# Binder mutations at the interface with UreE

The target was urease accessory protein UreE from Weeksellaceae, possibly a single domain of it.

Target sequence: MENQLVIIDEIQSKTEEVENILDQLTIEWFEIRKQKITRKTTAGLTLELRLQTKNEWQNGDRLFHENKLIALVYIKPCLCIQFSAKSKSDAADFCYFVGNRHLPIYWKNDDDNQLLLPYDGRMYEQLLTRYQDKIQLVEAQLISEFLLKNLVKN

Starting binder sequence: QSLSEESFKLLKEFFEQGKYEELEKEFEKLKKKVEKEYGDFEEFFKKNPDYYGLLLVFTFVKAFNNQ

Backbone model:
Amino acid sequence: MENQLVIIDEIQSKTEEVENILDQLTIEWFEIRKQKITRKTTAGLTLELRLQTKNEWQNGDRLFHENKLIALVYIKPCLCIQFSAKSKSDAADFCYFVGNRHLPIYWKNDDDNQLLLPYDGRMYEQLLTRYQDKIQLVEAQLISEFLLKNLVKN
Amino acid sequence: QSLSEESFKLLKEFFEQGKYEELEKEFEKLKKKVEKEYGDFEEFFKKNPDYYGLLLVFTFVKAFNNQ
């Protein structure tokens, strides 16, 4: 039976090496601070995991049971508002406008000119009006590694 | 407080003039002063939300310059 509960006893950060494990535990971007998660993996294995000394779940976190790698954490892509800057001053203006509204901004992975925030209908309409063709709706992965304010800490 | 207010007026002037390198340097000085006085730079902005836009401009400029 596939309904056995596996209690994750160790969590390790992702490495740069390719992992051969294919199983994933999927969470939403807004669940990264959830203390306890009990959920089925893609392969159907039910896991219980807890934030031990970590502050957040990270994409690619490696989940162990008795020294055996069981699954990788996967943060599901979500609907986002994407801003495509055409200049440094465009991006600065966007950060000032959105920041003063206390909304998070993510740097899109591997693209210096693109910034993301989670979709909100009222904010989308305001941004579309203000920035026109620089605004686009995309599905993207929102991970705290690319949260703009966190980059200052490094 | 007068220290914070004066610094943020200068930062906003740099932002409006497009002087992002000057903004970055001045913001770094503010960061040191705030950490010394309040112990936590992020806690300062929770109590001073009107300046959050300038925080994100600084964060963007710093990240962009580190490429």
């Amino acid at each position: 039976m596939e309904n056995q509960l596996v209690i994750i006893d160790e969590i390790q950060s992702k490495t740069e090496e390719v992992e051969n494990i294919l199983d994933q535990l999927t969470i939403e971007w807004f669940e990264i601070r959830k203390q306890k998660i009990t959920r089925k993996t893609t392969a159907g294995l039910t896991l219980e995991l807890r934030l031990q000394t970590k502050n957040e779940w990270q994409n690619g976190d490696r989940l162990f049971h008795e020294n055996k790698l069981i699954a990788l954490v996967y943060i599901k892509p979500c609907l986002c508002i994407q801003f495509s800057a055409k200049s440094k001053s465009d991006a600065a203006d966007f950060c000032y406008f959105v920041g003063n509204r206390h909304l998070p901004i993510y740097w899109k992975n591997d693209d210096d000119n693109q910034l993301l925030l989670p979709y909100d209908g009222r904010m989308y309409e305001q941004l579309l009006t203000r920035y026109q063709d620089k605004i686009q709706l995309v599905e993207a992965q929102l991970i705290s590694e690319f949260l703009l304010k966190n980059l200052v800490k490094n | 407080q007068s220290l914070s207010e004066e610094s943020f007026k200068l930062l906003k002037e740099f932002f409006e003039q497009g002087k992002y390198e000057e903004l970055e340097k001045e913001f770094e000085k503010l960061k040191k002063k705030v950490e010394k006085e309040y112990g936590d730079f992020e806690e300062f902005f929770k109590k001073n939300p009107d300046y959050y836009g300038l925080l994100l401009v600084f964060t963007f400029v710093k990240a962009f310059n580190n490429q």

All structures and binding changes described here were predicted by computation, and none was measured.

## The face against target Y96 and its surroundings

The first design made three mutations in the starting binder: Y20L, L54A and L56V. As far as predicted binding went, the combination was highly detrimental. Binder Y20, in helix 2, had rested against target K88, S89 and A92. In binder helix 4, L54 had met target Y96, and L56 had covered target C95, G99 and I105. The mutant could not be placed reliably on the target. All three side chains shrank, so lost packing was a plausible cause, but no single mutation could be blamed. The starting binder remained the incumbent, the best design so far.

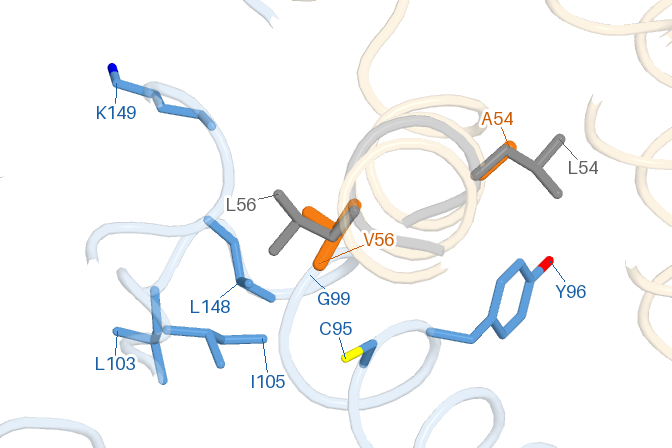
Binder L56V and L54A are shown near target C95, Y96, G99 and I105, with old side chains gray, new ones orange and target residues blue. Only one of the repeated predictions is pictured each time, with dashes for its possible hydrogen bonds; the text goes by what most predictions agree on, which may be fewer bonds.

In simulations of the complex, the E13S variant was predicted to bind more favorably than the incumbent. Neither glutamate nor serine at this helix 1 position kept a steady contact with the target, and elsewhere binder Y52 lost its contact with target G99. The mutation removed a negative charge, but the contacts did not explain the gain. E13S was carried forward.

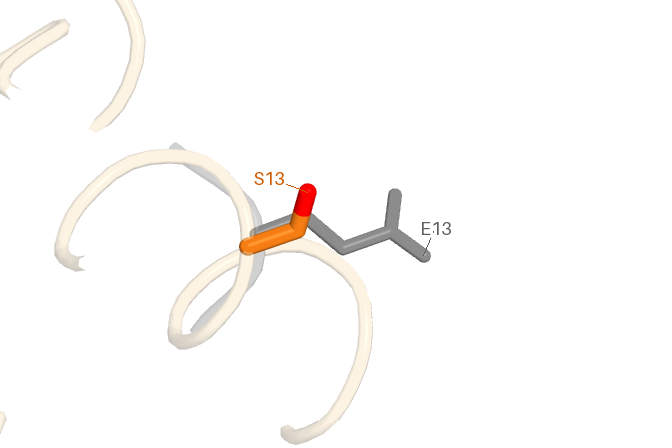
Binder E13S is shown, with no target residue near enough to draw.

P49D was tried next, and binding dropped, per the model. The proline, in binder helix 4, had only grazed target H102, whereas the aspartate lay against it. Closer contact was evidently not enough. The cost may have come from partly shielding a charge from water, or from losing proline's backbone rigidity. The mutation was discarded.

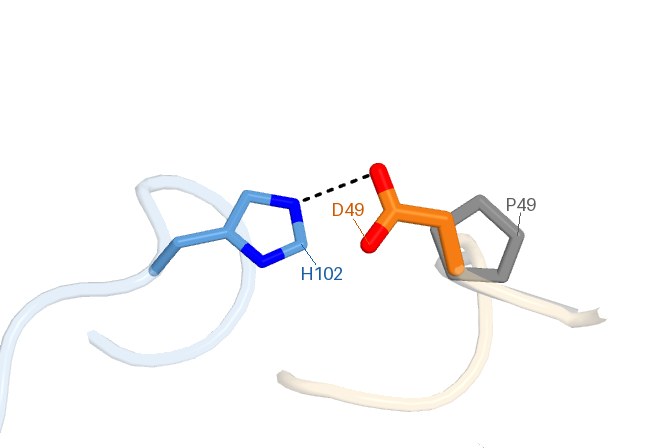
Binder P49D is shown beside target H102.

## Helix 4 and the surface from target C95 to V152

With F41M, L54M and F60V, the modelled complex was likely no different in strength from the incumbent's. In binder helix 3, F41 had brushed target V152, and methionine made no lasting contact. In helix 4, M54 still met target Y96, and V60 kept the phenylalanine's partners, target A91, C95 and W107. Elsewhere, polar contacts were traded: binder Y20 gained a hydrogen bond to target S89, for example, while binder E42 lost its salt bridge to target K153. Positions 54 and 60 seemed to accept other hydrophobic residues, though opposing effects could have cancelled. The incumbent stayed.

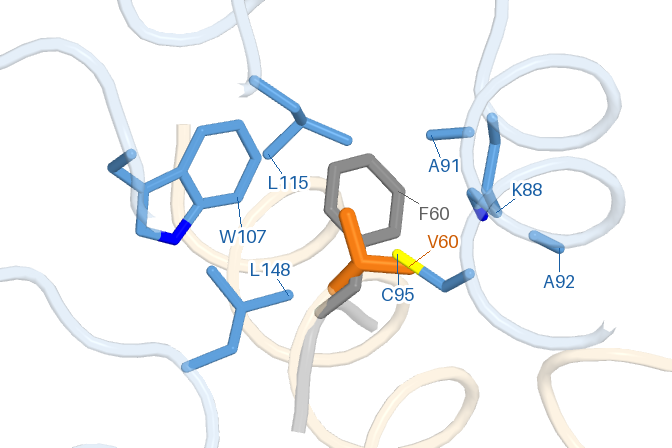
Binder F60V is shown among target A91, C95 and W107.

In silico, K31Q lowered the predicted affinity for the target. The lysine in binder helix 2 had leaned on target V152, which glutamine scarcely reached. Lysine's long hydrocarbon stem can cover a nonpolar group while leaving its charge in water, and the shorter glutamine probably did this less well. New contacts elsewhere, including a salt bridge from binder E42 to target K149, did not compensate, and K31 was retained.

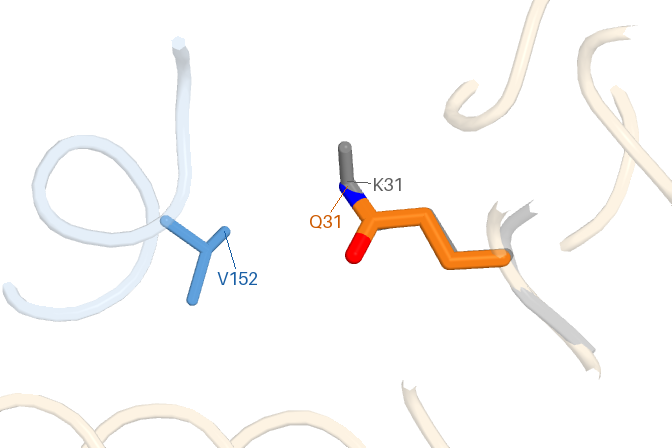
Binder K31Q is shown next to target V152.

It seemed from the prediction that L56N left affinity lower. The leucine in binder helix 4 had lain across target C95, G99 and I105. Asparagine kept the first two contacts and formed a hydrogen bond to the backbone of C95, but no longer reached I105. Binder V57 also lost touch with target C95. An amide must shed water to enter such a nonpolar patch, and the hydrogen bond probably did not repay that cost. Leucine stayed.

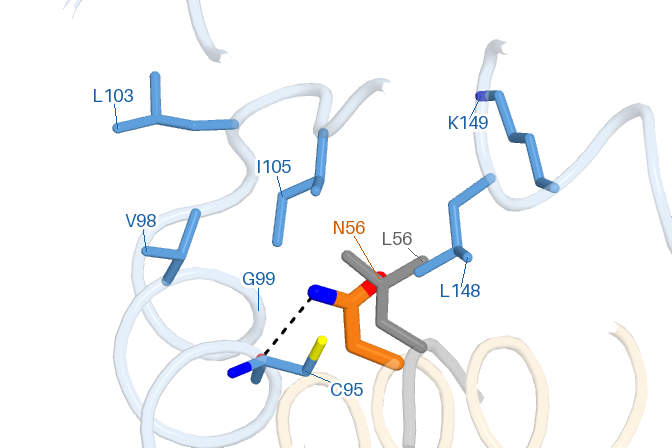
Binder L56N is shown with target C95, G99 and I105.

For computed binding, the combination of Y52F, F58Y and F60Y was about neutral. All three helix 4 positions kept their partners: binder F52 met target H102, binder Y58 met target V152, and binder Y60 met target A91, C95 and W107. Each mutation only added or removed a hydroxyl, which suggested that these contacts depended mainly on the rings. None was adopted from this design.

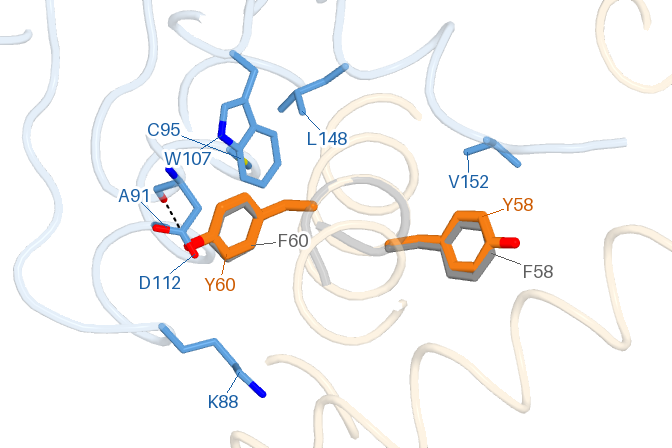
Binder F60Y and F58Y are shown with target A91, C95, W107 and V152.

## The rim beside target Y96

The variant with K12L, F41L and F58M was computed to bind far less favorably than the incumbent. Binder K12, in helix 1, had only skimmed target Y96, and leucine settled against that ring. Binder L41 likewise made fuller contact with target V152 than phenylalanine had. However, binder M58 gave up the contact F58 had made with V152, and binder L56 lost target C95. Gains at the rim may have been outweighed by losses along helix 4, but the mutations could not be separated, and all were dropped.

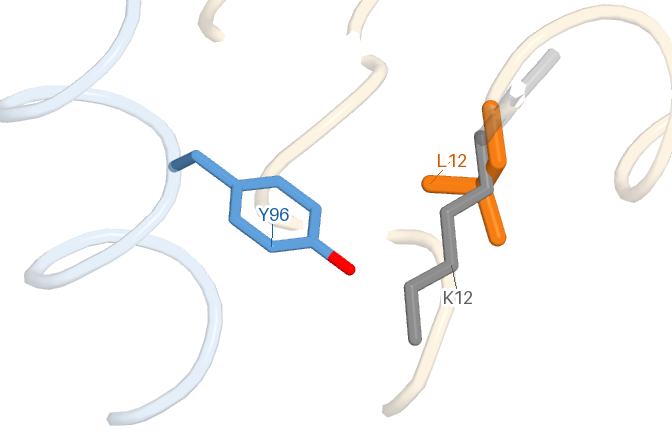
Binder K12L is shown beside target Y96.

K12I was then tried alone, and binding fell steeply, per the model. Isoleucine made no steady target contact in place of lysine's light touch on target Y96, and binder Q67 came away from target W107. These small changes did not explain so large a loss. Lysine may have mattered for its charge, or because it suits an exposed helix surface better than a hydrophobic residue does. K12 was kept.

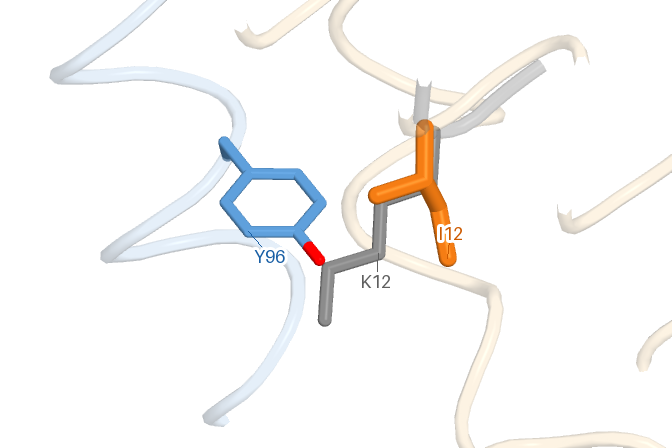
Binder K12I is shown near target Y96.

## The end of helix 4 and target L151 and W107

The predicted complex bearing T59L was about as tight as the incumbent's. The binder's threonine had touched target L148, L151 and V152, and leucine added target K149. Meanwhile, binder L55 and F58 both lost contact with target V152. The larger side chain appeared to redistribute packing among its neighbors without a net gain, so the incumbent stood.

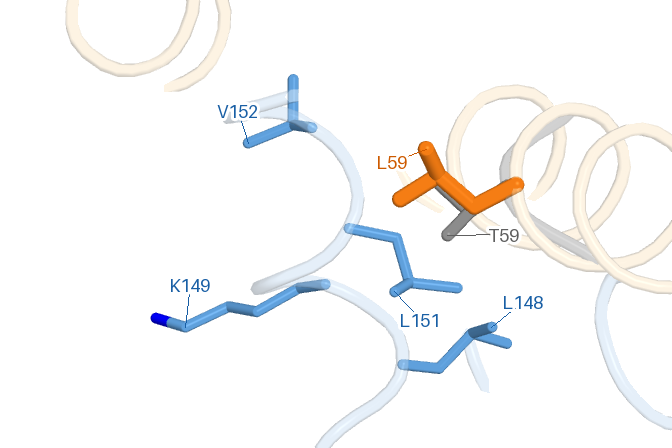
Binder T59L is shown with target L148, K149, L151 and V152.

In silico, L56N, A63P and Q67P together reduced the expected affinity. Binder N56 again made a hydrogen bond to the backbone of target C95 and failed to reach target I105. Binder A63 in helix 4 and Q67 in the terminal loop had both rested on target W107; P63 hardly touched it, and P67 had no stable partner. Proline lacks the backbone NH that a helix uses for hydrogen bonding, so P63 may have frayed the helix. Since L56N was unfavorable alone, however, the prolines' share was unclear. The design was set aside.

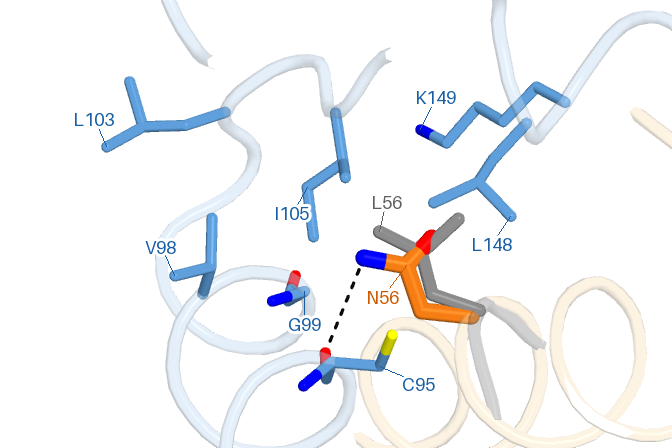
Binder L56N is shown among target C95, G99, I105 and L148.

F60Y, A63I and F64K together appeared to leave predicted affinity higher. Binder Y60 kept the phenylalanine's contacts with target A91, C95 and W107. Binder I63 reached target L151 as well as W107, the alanine's only partner. Binder F64 had lain against target K88 and D112, whereas lysine ran along target W107, formed a salt bridge with D112 and made a hydrogen bond to N113.

Lysine suited this mixed surface, offering a nonpolar stem to the tryptophan and a positive charge to the aspartate. Because F60Y had earlier been part of a neutral combination, positions 63 and 64 were plausible sources of the gain, although no design isolated them. All three mutations joined E13S in the new incumbent.

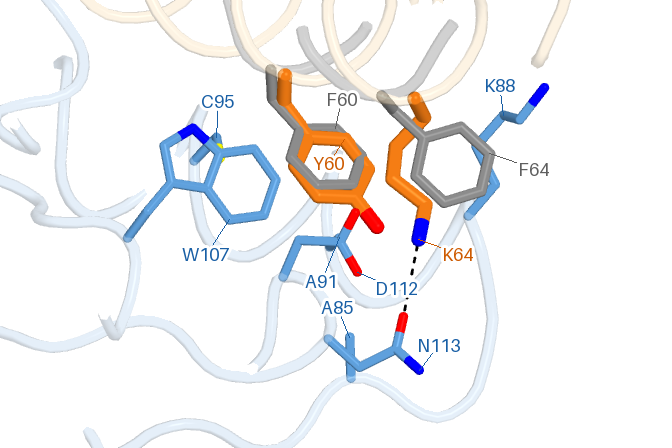
Binder F60Y and F64K are shown with target A91, C95, W107, D112 and N113.

## The target helix carrying A92, C95 and Y96

As for predicted binding, the set K12R, L54V and V57I was severely detrimental. Binder K12 had grazed target Y96, binder L54 had pressed against it, and binder V57, in helix 4, had sat among target A92, C95 and Y96. No trustworthy arrangement of the mutant complex emerged, so there were no new contacts to interpret. Each mutation was chemically conservative, but together they may have spoiled the fit around Y96. The incumbent was unchanged.

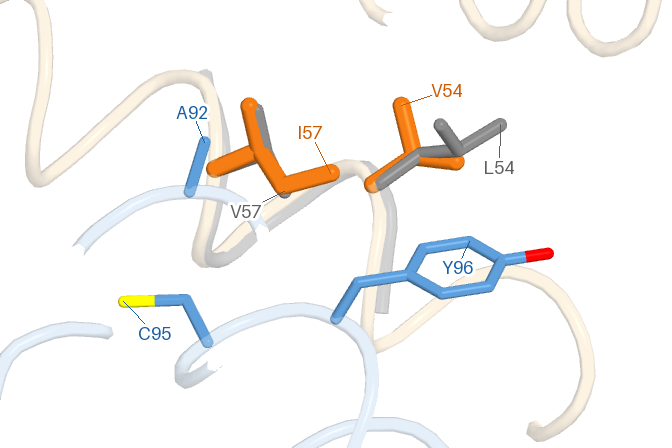
Binder V57I and L54V are shown against target A92, C95 and Y96.

In the simulated complex, the V57L variant was predicted to bind much less favorably than the incumbent. Of the valine's partners, leucine kept only target A92, losing C95 and Y96. The disturbance spread: binder F15 left target A92 and Y96, binder Y20 left target K88, and binder S4, E5 and F8 came into contact with the target instead. This pattern suggested that leucine did not fit the valine's space and shifted the whole binder. V57 was retained.

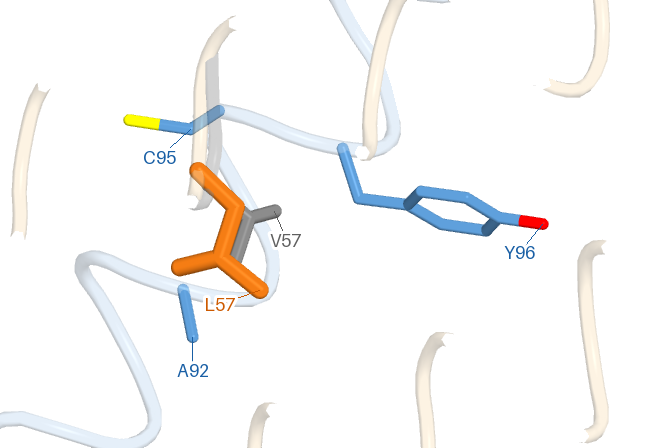
Binder V57L is shown with target A92, C95 and Y96.

When Y20D, E42F and Y52H were tried, modelled binding dropped sharply. Binder D20 held none of the tyrosine's contacts with target K88, S89 and A92. In helix 3, binder F42 touched target V152 and K153 but could not form the glutamate's salt bridge with K153. Binder H52 stayed against target H102 and added a hydrogen bond to it. Binder F15 and L54 also lost target Y96. Removing the ring at position 20 or the salt bridge could each have contributed, and none of the mutations was kept.

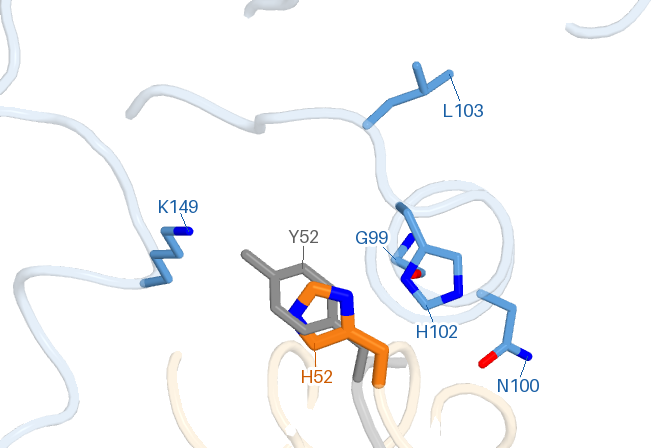
Binder Y52H is shown near target G99, N100 and H102.

The complex bearing F15Y was predicted to be about as tight as the incumbent's. In binder helix 1, tyrosine covered target A92 and Y96 just as phenylalanine had. The ring apparently did the work, and the hydroxyl found no bonding partner on the target. F15 stayed.

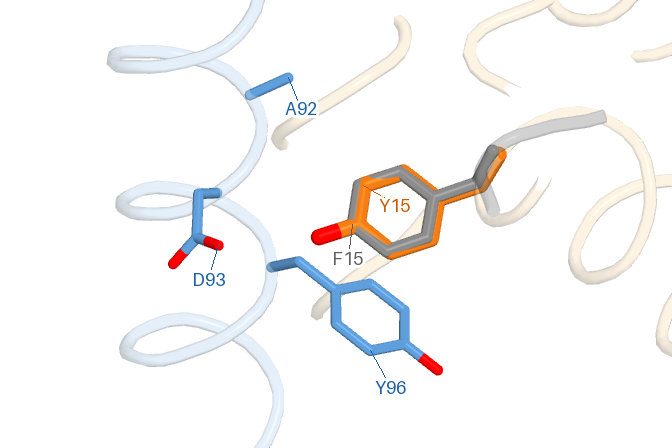
Binder F15Y is shown beside target A92, D93 and Y96.

In silico, K31W, L56N and V57L together greatly lowered the computed affinity. In the incumbent, binder K31 had made a hydrogen bond to the backbone of target V152, whereas tryptophan found no steady contact. Binder N56 bonded to the backbone of target C95 but lost target G99, I105 and K149, and binder L57 again held only target A92. Binder F15 and Y20 lost the same contacts as with V57L alone, so that mutation may have accounted for much of the loss. The design was rejected.

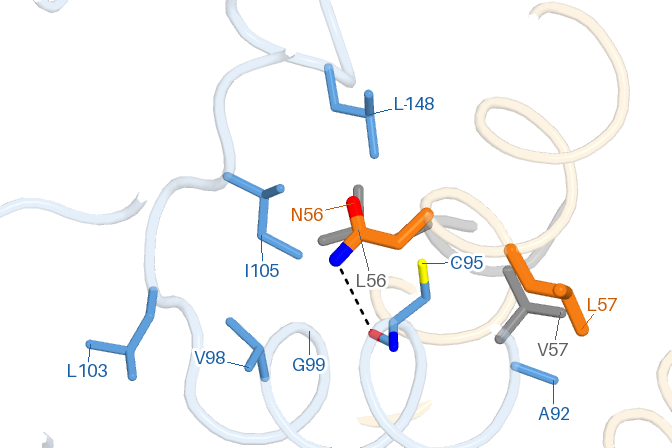
Binder L56N and V57L are shown with target A92, C95, G99 and I105.

## What the target wanted from a binder

The best design overall carried E13S, F60Y, A63I and F64K. It was predicted to bind far better than the starting binder, and its interface was modelled with confidence.

Final binder sequence: QSLSEESFKLLKSFFEQGKYEELEKEFEKLKKKVEKEYGDFEEFFKKNPDYYGLLLVFTYVKIKNNQ

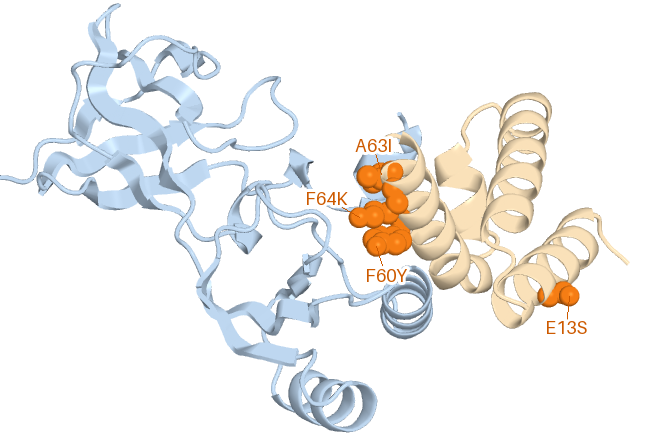
The whole final complex is shown with the target pale blue, the binder pale orange and the side chains that differ from the start as orange spheres.

The predictions favored a closely fitted, hydrophobic face on binder helix 4. Its clearest requirements were valine at position 57, against target A92, C95 and Y96, and leucine at 56, reaching target C95, G99 and I105. Nearby, the backbone of binder G53 made a hydrogen bond to target N100. Binder positions 52, 54, 58, 59 and 60 accepted some other hydrophobic or aromatic side chains, mostly tested in combination. Toward the helix end, the favored set was Y60, I63 and K64, which surrounded target W107 and placed a positive charge by target D112 and N113.

Around this face, the predictions favored keeping an aromatic ring at binder position 15, over target A92 and Y96, and lysine at 31, beside target V152. Binder Y20 and the salt bridge from binder E42 to target K153 also looked worth keeping, though only combined mutations tested them. Binder K12 and S13 were preferred for reasons the contacts did not reveal.

The changes to avoid, by these predictions, were the bulkier leucine at binder position 57, a polar amide at 56 or 31, isoleucine at 12 and aspartate at 49. An added hydrogen bond or rim contact was no assurance of better predicted binding, especially when packing against target C95 and Y96 was lost.